# A nanobody against a flagellar FlbD family protein from Pigmentibacter

Target: MIKLTRIDGTEIFLNHMNIQWIECIPDTTITVMNGARIIVKEKIEEVLNLIRVELKIEQQLTVASPENYFLNTKFENEEKSSQKT

Starting nanobody, numbered sequentially along the chain: DVQLVESGGGLVNPGGSLRLSCAASGRTSSIAVTGWFRQAPGKEREFVVAIVGTFTFKDAVSLEGRFTISRDNAKNTVYLQINSLRPEDTAVYYCASSRRFSIFGPYLPENYDYWGQGTLVTVSS

In silico complex, binder last:
Amino acid sequence: MIKLTRIDGTEIFLNHMNIQWIECIPDTTITVMNGARIIVKEKIEEVLNLIRVELKIEQQLTVASPENYFLNTKFENEEKSSQKT
Amino acid sequence: DVQLVESGGGLVNPGGSLRLSCAASGRTSSIAVTGWFRQAPGKEREFVVAIVGTFTFKDAVSLEGRFTISRDNAKNTVYLQINSLRPEDTAVYYCASSRRFSIFGPYLPENYDYWGQGTLVTVSS
Repeated sequence: MIKLTRIDGTEIFLNHMNIQWIECIPDTTITVMNGARIIVKEKIEEVLNLIRVELKIEQQLTVASPENYFLNTKFENEEKSSQKT
Repeated sequence: DVQLVESGGGLVNPGGSLRLSCAASGRTSSIAVTGWFRQAPGKEREFVVAIVGTFTFKDAVSLEGRFTISRDNAKNTVYLQINSLRPEDTAVYYCASSRRFSIFGPYLPENYDYWGQGTLVTVSS
């Protein structure tokens, strides 16, 4: 679960595993698997950081640059790899 | 609508370096993700790397850290730096973008709405 803030200031707890799409129009809009759309105050970078922390994805961060800060997609890559072996 | 134009491909020697550019035009403010894919002859299109804001997405094991994505917002241009080039890196490299980001499927070409025409990278053997 990640805690987000709707554009009206109310809080929502979202199951991050249900997130299908994230858009910027210009506010951050999250589409969940059931098709519901939620507009939040957090920018896409903050949403991604909350998801990364919740998934407990290990990243080796080279301190000093946001570009060295990346979301590991290993969970999808590992499933993709195992499909063929 | 968004148009993407890749440039910087060419013939290089093994061990060399190359920087590819992806210039975006049109409604670029709506772009949520920009990524690079490649396709060698007779193979499926393969994910290389993507950038969302300051986040990067890559398979570091598969690519050995030789591929680095960066962005120049003033030029609406995304770059792919390729180091330590090998003959197996020979492919057509495609820039792709979308106004929406799929956090669980950045490797999937079907999640990208806009594609460049590609730029050929040939690494001599």

All structures and effects on binding described here are computational predictions, not measurements.

## CDR2 and CDR3 around target Glu45 and Trp21

The first mutant changed threonine 54 to aspartate in the binder's CDR2 and ranked lower than the starting design. Thr54 had hydrogen-bonded to target Glu45, whereas aspartate only grazed it. The pose shifted, bringing binder Phe57 and Ile103 against target Phe70. Like charges may have clashed in this arrangement of the loop.

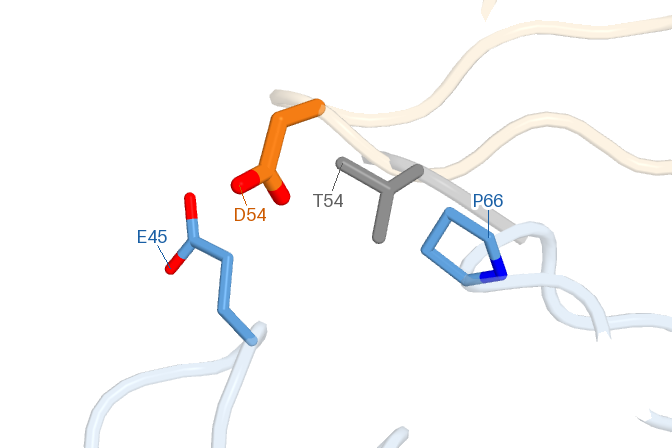
Threonine 54 to aspartate near target Glu45 and Pro66, with the old side chain gray, the new one orange and target residues blue. Here and below, any dashes link polar atoms that lie close in one sampled model; the text goes by what most predictions agree on, which may be fewer bonds.

Changing phenylalanine 101 to asparagine in CDR3 was strongly disfavored by the calculation. Phe101 had formed a backbone hydrogen bond with target Ile22 and rested against target Leu48, but the mutant could not be placed reliably. A small polar amide was probably a poor substitute for the hydrophobic ring.

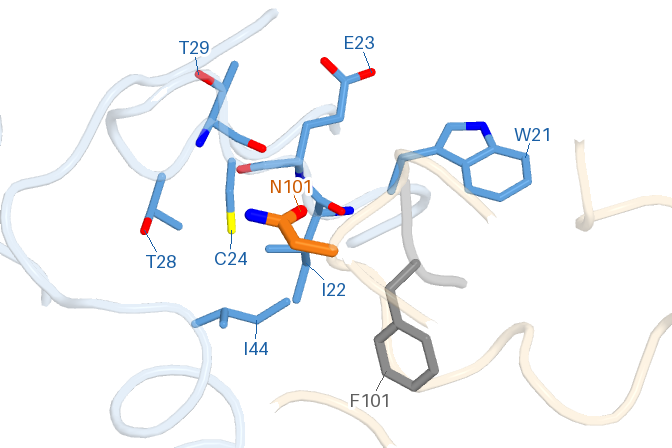
Phenylalanine 101 to asparagine, overlaid on the earlier pose near target Trp21, Ile22 and Ile44.

Lysine 58 to aspartate in CDR2, with asparagine 111 to proline in CDR3, ranked far lower. Lys58 had brushed target Thr73, and Asn111 had lain against target Trp21. No dependable pose emerged, and either the charge reversal or the constrained backbone could have been responsible.

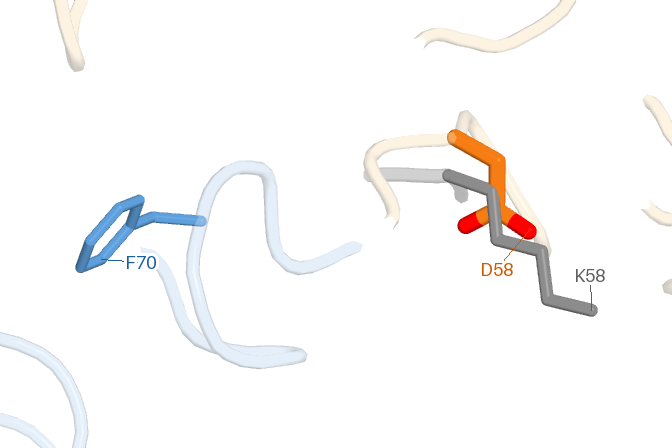
Lysine 58 to aspartate, shown with target Phe70.

Threonine 54 to asparagine left the ranking about level. The hydrogen bonds to target Glu45 gave way to glancing contacts with it and with target Glu76, Asn77 and Glu78, while binder Phe57 left target Thr73. Those bonds therefore appeared dispensable.

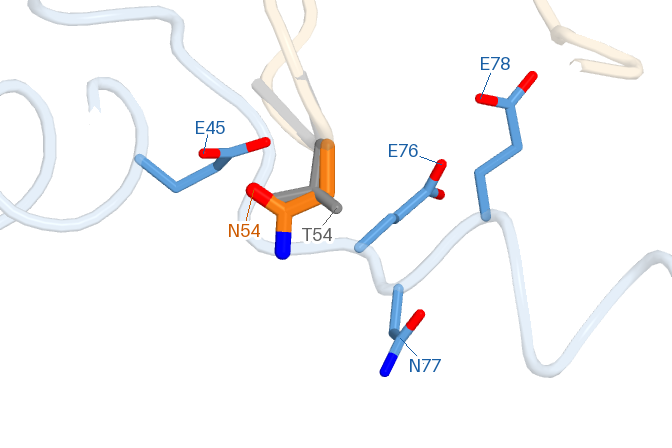
Threonine 54 to asparagine near target Glu45, Glu76, Asn77 and Glu78, with the old binder overlaid on the new pose.

With threonine 56 to serine in CDR2 and serine 102 to isoleucine in CDR3, the modelled interaction was essentially unchanged. Position 56, previously without a steady partner, gained a backbone hydrogen bond to target Glu76. Ile102 met target Trp21 as serine had, but binder Asn111 lost contact with that ring. The starting sequence remained the working design.

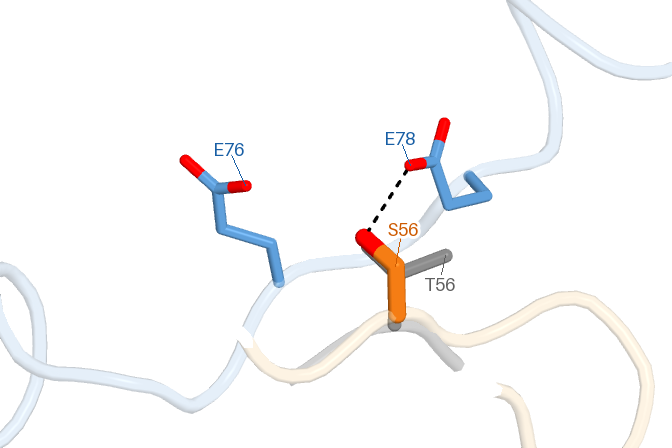
Threonine 56 to serine near target Glu76 and Glu78, with the old binder overlaid on the new pose.

The calculation heavily disfavored glycine 53 to asparagine combined with threonine 56 to phenylalanine, both in CDR2. Gly53 had only skimmed target Glu45, and Thr56 had made no lasting contact. The mutant's placement was uncertain, and the old contacts did not explain the loss.

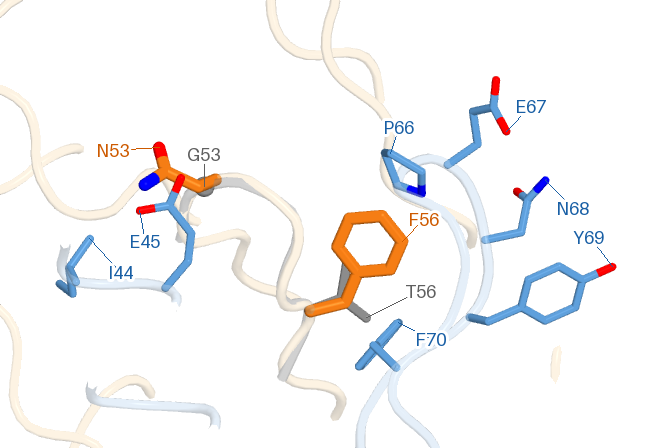
Glycine 53 to asparagine and threonine 56 to phenylalanine, with target Ile44, Glu45 and Pro66 through Phe70.

## Target Met17, Ile44 and their surroundings

Glycine 53 to lysine, together with phenylalanine 104 to tyrosine in CDR3, ranked higher and became the working design. Lys53 reached target Ile44 and Glu45. Tyr104 kept the old ring's contact with target Met17, added Ile19 and Phe70, and hydrogen-bonded to the backbone of His16 and Met17, as its hydroxyl would allow. Binder Phe57 lost target Thr73. Either mutation could have contributed to the gain.

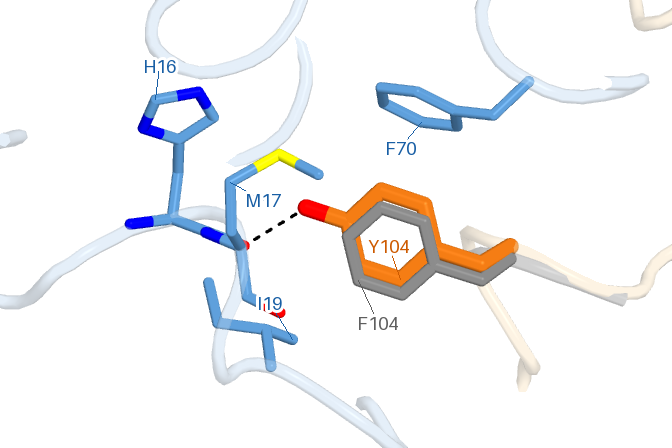
Phenylalanine 104 to tyrosine among target His16, Met17, Ile19 and Phe70, with the old binder overlaid on the new pose.

The mutant changing phenylalanine 55 to histidine in CDR2 was expected to be a much weaker binder. Phe55 had lain between target Glu45, Leu48 and Asn49 on one side and Phe75, Glu76 and Asn77 on the other. Histidine yielded no trustworthy pose, suggesting that this site needed a larger, less polar ring.

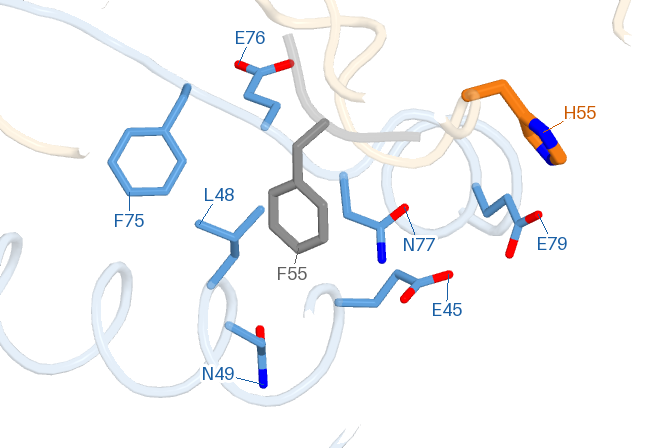
Phenylalanine 55 to histidine, overlaid on the earlier pose near target Glu45, Leu48, Asn49 and Phe75.

Pairing threonine 56 to serine with arginine 100 to threonine in CDR3 made the modelled interaction far weaker. In the working design, Thr56 contacted target Glu76 and Glu78, while Arg100 lay against target Trp21 and Glu23. The mutant had no well-defined placement. Because Ser56 had been tolerated in another background, losing the long, positive arginine was the likelier cause, though it was not tested alone.

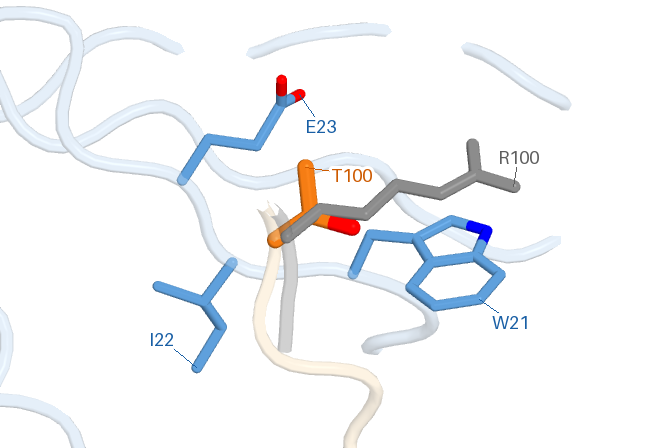
Arginine 100 to threonine, overlaid on the earlier pose beside target Trp21, Ile22 and Glu23.

Lysine 53 to alanine ranked about the same as the working design, which kept its lysine. Alanine lost target Ile44 but still touched Glu45, and binder Thr54 regained a hydrogen bond to that glutamate. Lysine's length and charge thus seemed unnecessary, pointing indirectly to Tyr104 as the source of the earlier gain.

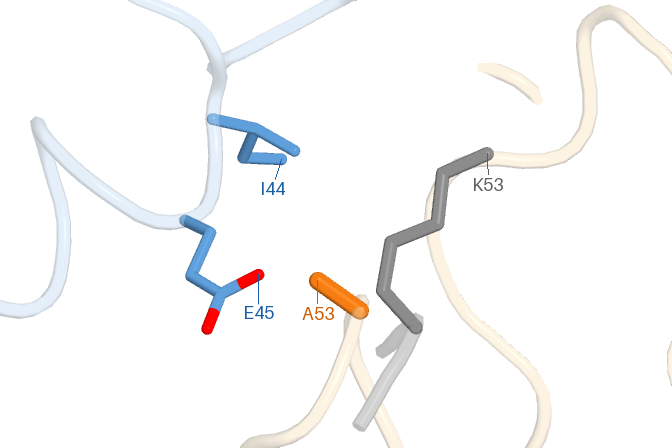
Lysine 53 to alanine beside target Ile44 and Glu45.

## The target strand from Gln20 to Cys24 and its flanks

Alanine 32 to methionine in CDR1 ranked far lower. Alanine had made only slight contact with target Ile22, and methionine left the complex without a credible pose. There may have been too little room for a long side chain.

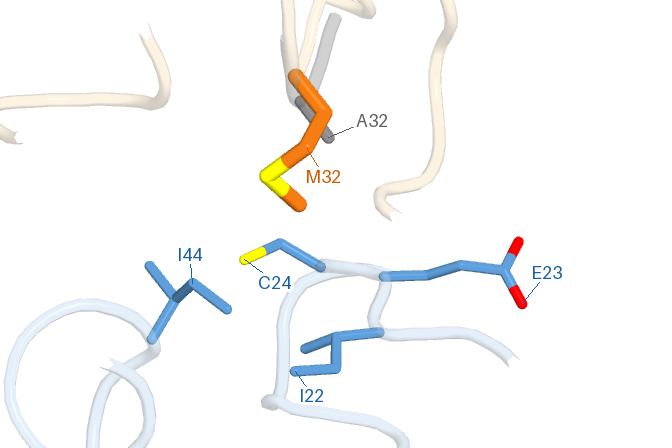
Alanine 32 to methionine near target Ile22, Glu23, Cys24 and Ile44.

A CDR3 mutant carrying isoleucine 103 to leucine and asparagine 111 to tyrosine was strongly disfavored by the calculation. Ile103 had nestled against target Ile19 and Ile51, and Asn111 against target Trp21. With no reliable pose, this mutant alone could not show which change was harmful.

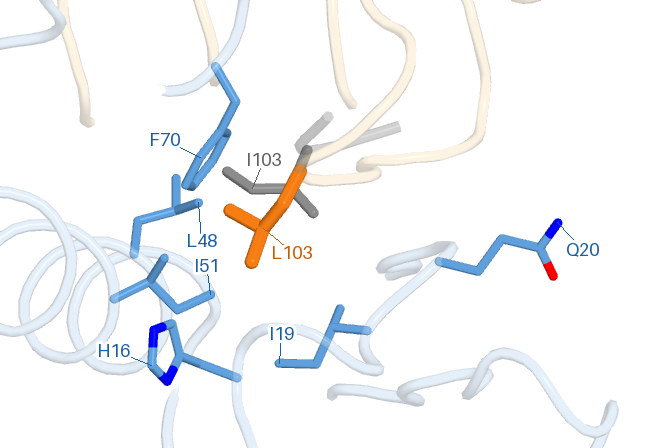
Isoleucine 103 to leucine, overlaid on the earlier pose near target Ile19, Leu48 and Ile51.

Isoleucine 103 to leucine by itself was favored by the calculation and entered the working design. Leucine kept the contacts with target Ile19 and Ile51, while neighboring Tyr104 gained contact and a hydrogen bond with target His16. Moving the side-chain branch may have let the loop settle more closely. The result also implicated Tyr111 in the preceding loss.

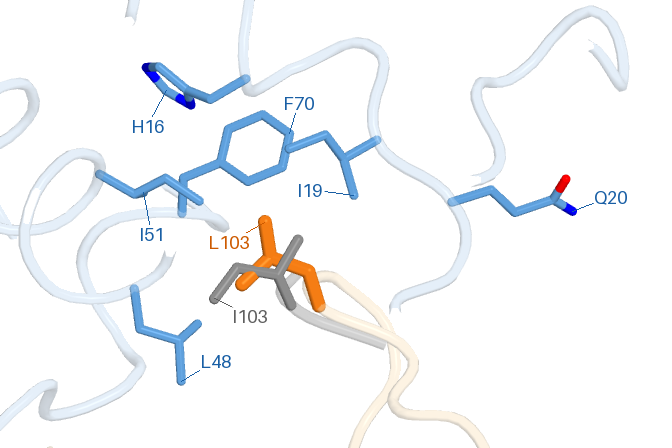
Isoleucine 103 to leucine among target His16, Ile19, Leu48 and Ile51.

Serine 102 to tyrosine gave what was expected to be a much stronger binder, and it was carried forward. Both residues touched target Trp21, but the pose shifted and binder Asn111 left that ring. An aromatic face plausibly covered the tryptophan better than serine, or the isoleucine tried earlier, could.

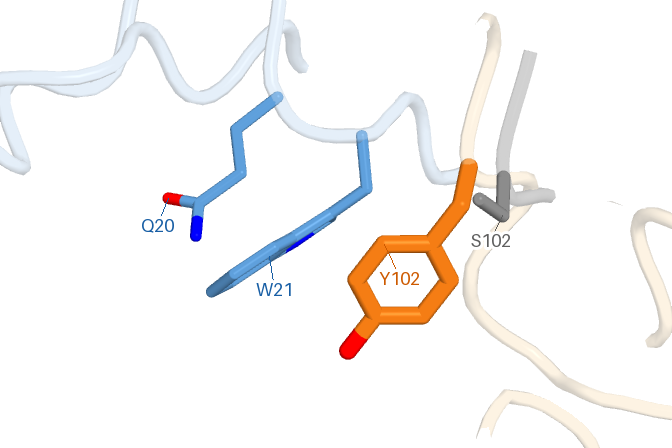
Serine 102 to tyrosine beside target Gln20 and Trp21.

## The surfaces at target Glu78 and Trp21

Threonine 54 to glutamate scarcely altered the ranking and was not retained. Thr54 now rested against target Glu78, whereas glutamate made only a passing contact with target Glu45 in a shifted pose. Negative charge was therefore not always penalized here, and the contacts did not establish why aspartate had differed.

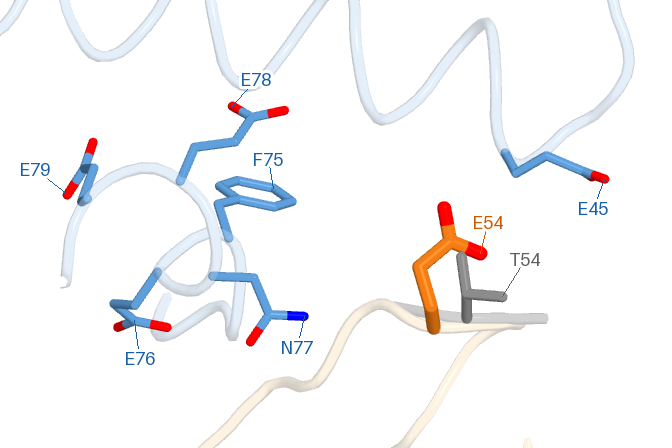
Threonine 54 to glutamate near target Glu45 and Phe75 through Glu79.

Tyrosine 102 to histidine ranked about level, so tyrosine stayed. Histidine preserved the contact with target Trp21, suggesting that a flat ring mattered more than the tyrosine hydroxyl.

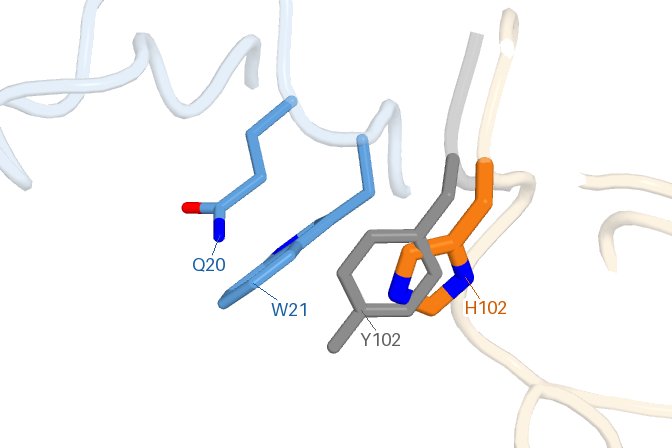
Tyrosine 102 to histidine beside target Gln20 and Trp21.

With tyrosine 102 to proline, the modelled interaction became far weaker. Proline merely brushed target Gln20 and Trp21, although binder Leu103 gained a backbone hydrogen bond to Gln20. That bond apparently could not make up for losing the aromatic ring and constraining the loop.

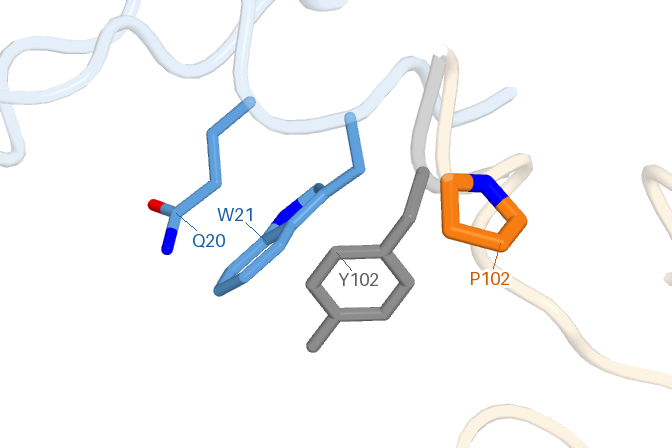
Tyrosine 102 to proline beside target Gln20 and Trp21.

## What this target wants from a binder

The best design carried Lys53, Tyr102, Leu103 and Tyr104. It ranked far higher than the start and had a confidently predicted interface.

Final nanobody: DVQLVESGGGLVNPGGSLRLSCAASGRTSSIAVTGWFRQAPGKEREFVVAIVKTFTFKDAVSLEGRFTISRDNAKNTVYLQINSLRPEDTAVYYCASSRRFYLYGPYLPENYDYWGQGTLVTVSS

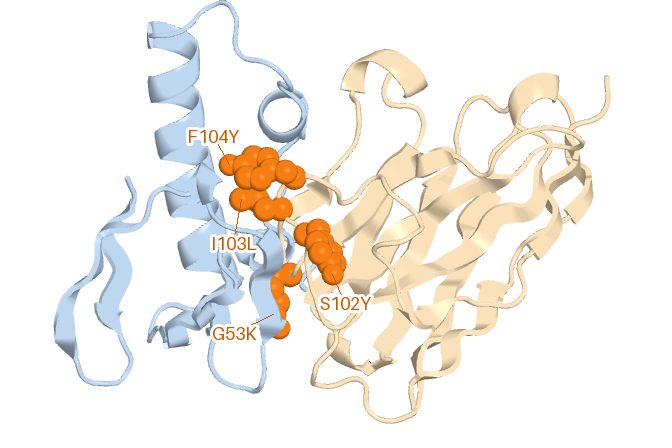
The final complex, with the target pale blue, the binder pale orange and side chains that differ from the start as orange spheres.

The predictions favored a largely aromatic and hydrophobic CDR3. Phe101 bonded to the backbone of target Ile22 and touched Leu48. Position 102 did best with tyrosine or histidine against target Trp21, and position 103 with leucine against target Ile19 and Ile51. Less directly, the results supported Tyr104 beside target His16 and Met17, and Arg100, which ended in a salt bridge with target Glu23.

In CDR2, the calculation favored keeping Phe55 against target Glu45, Leu48 and Asn49. Binder Val52 and Phe57 also touched Leu48 but were never varied. Position 53 accepted lysine or alanine, and position 54 accepted threonine, asparagine or glutamate.

The predictions argued against more polar replacements for Phe55 or Phe101, methionine at 32, aspartate at 54, proline at 102 and probably tyrosine at 111. Asn53 with Phe56, Asp58 with Pro111, and Ser56 with Thr100 were disfavored as pairs.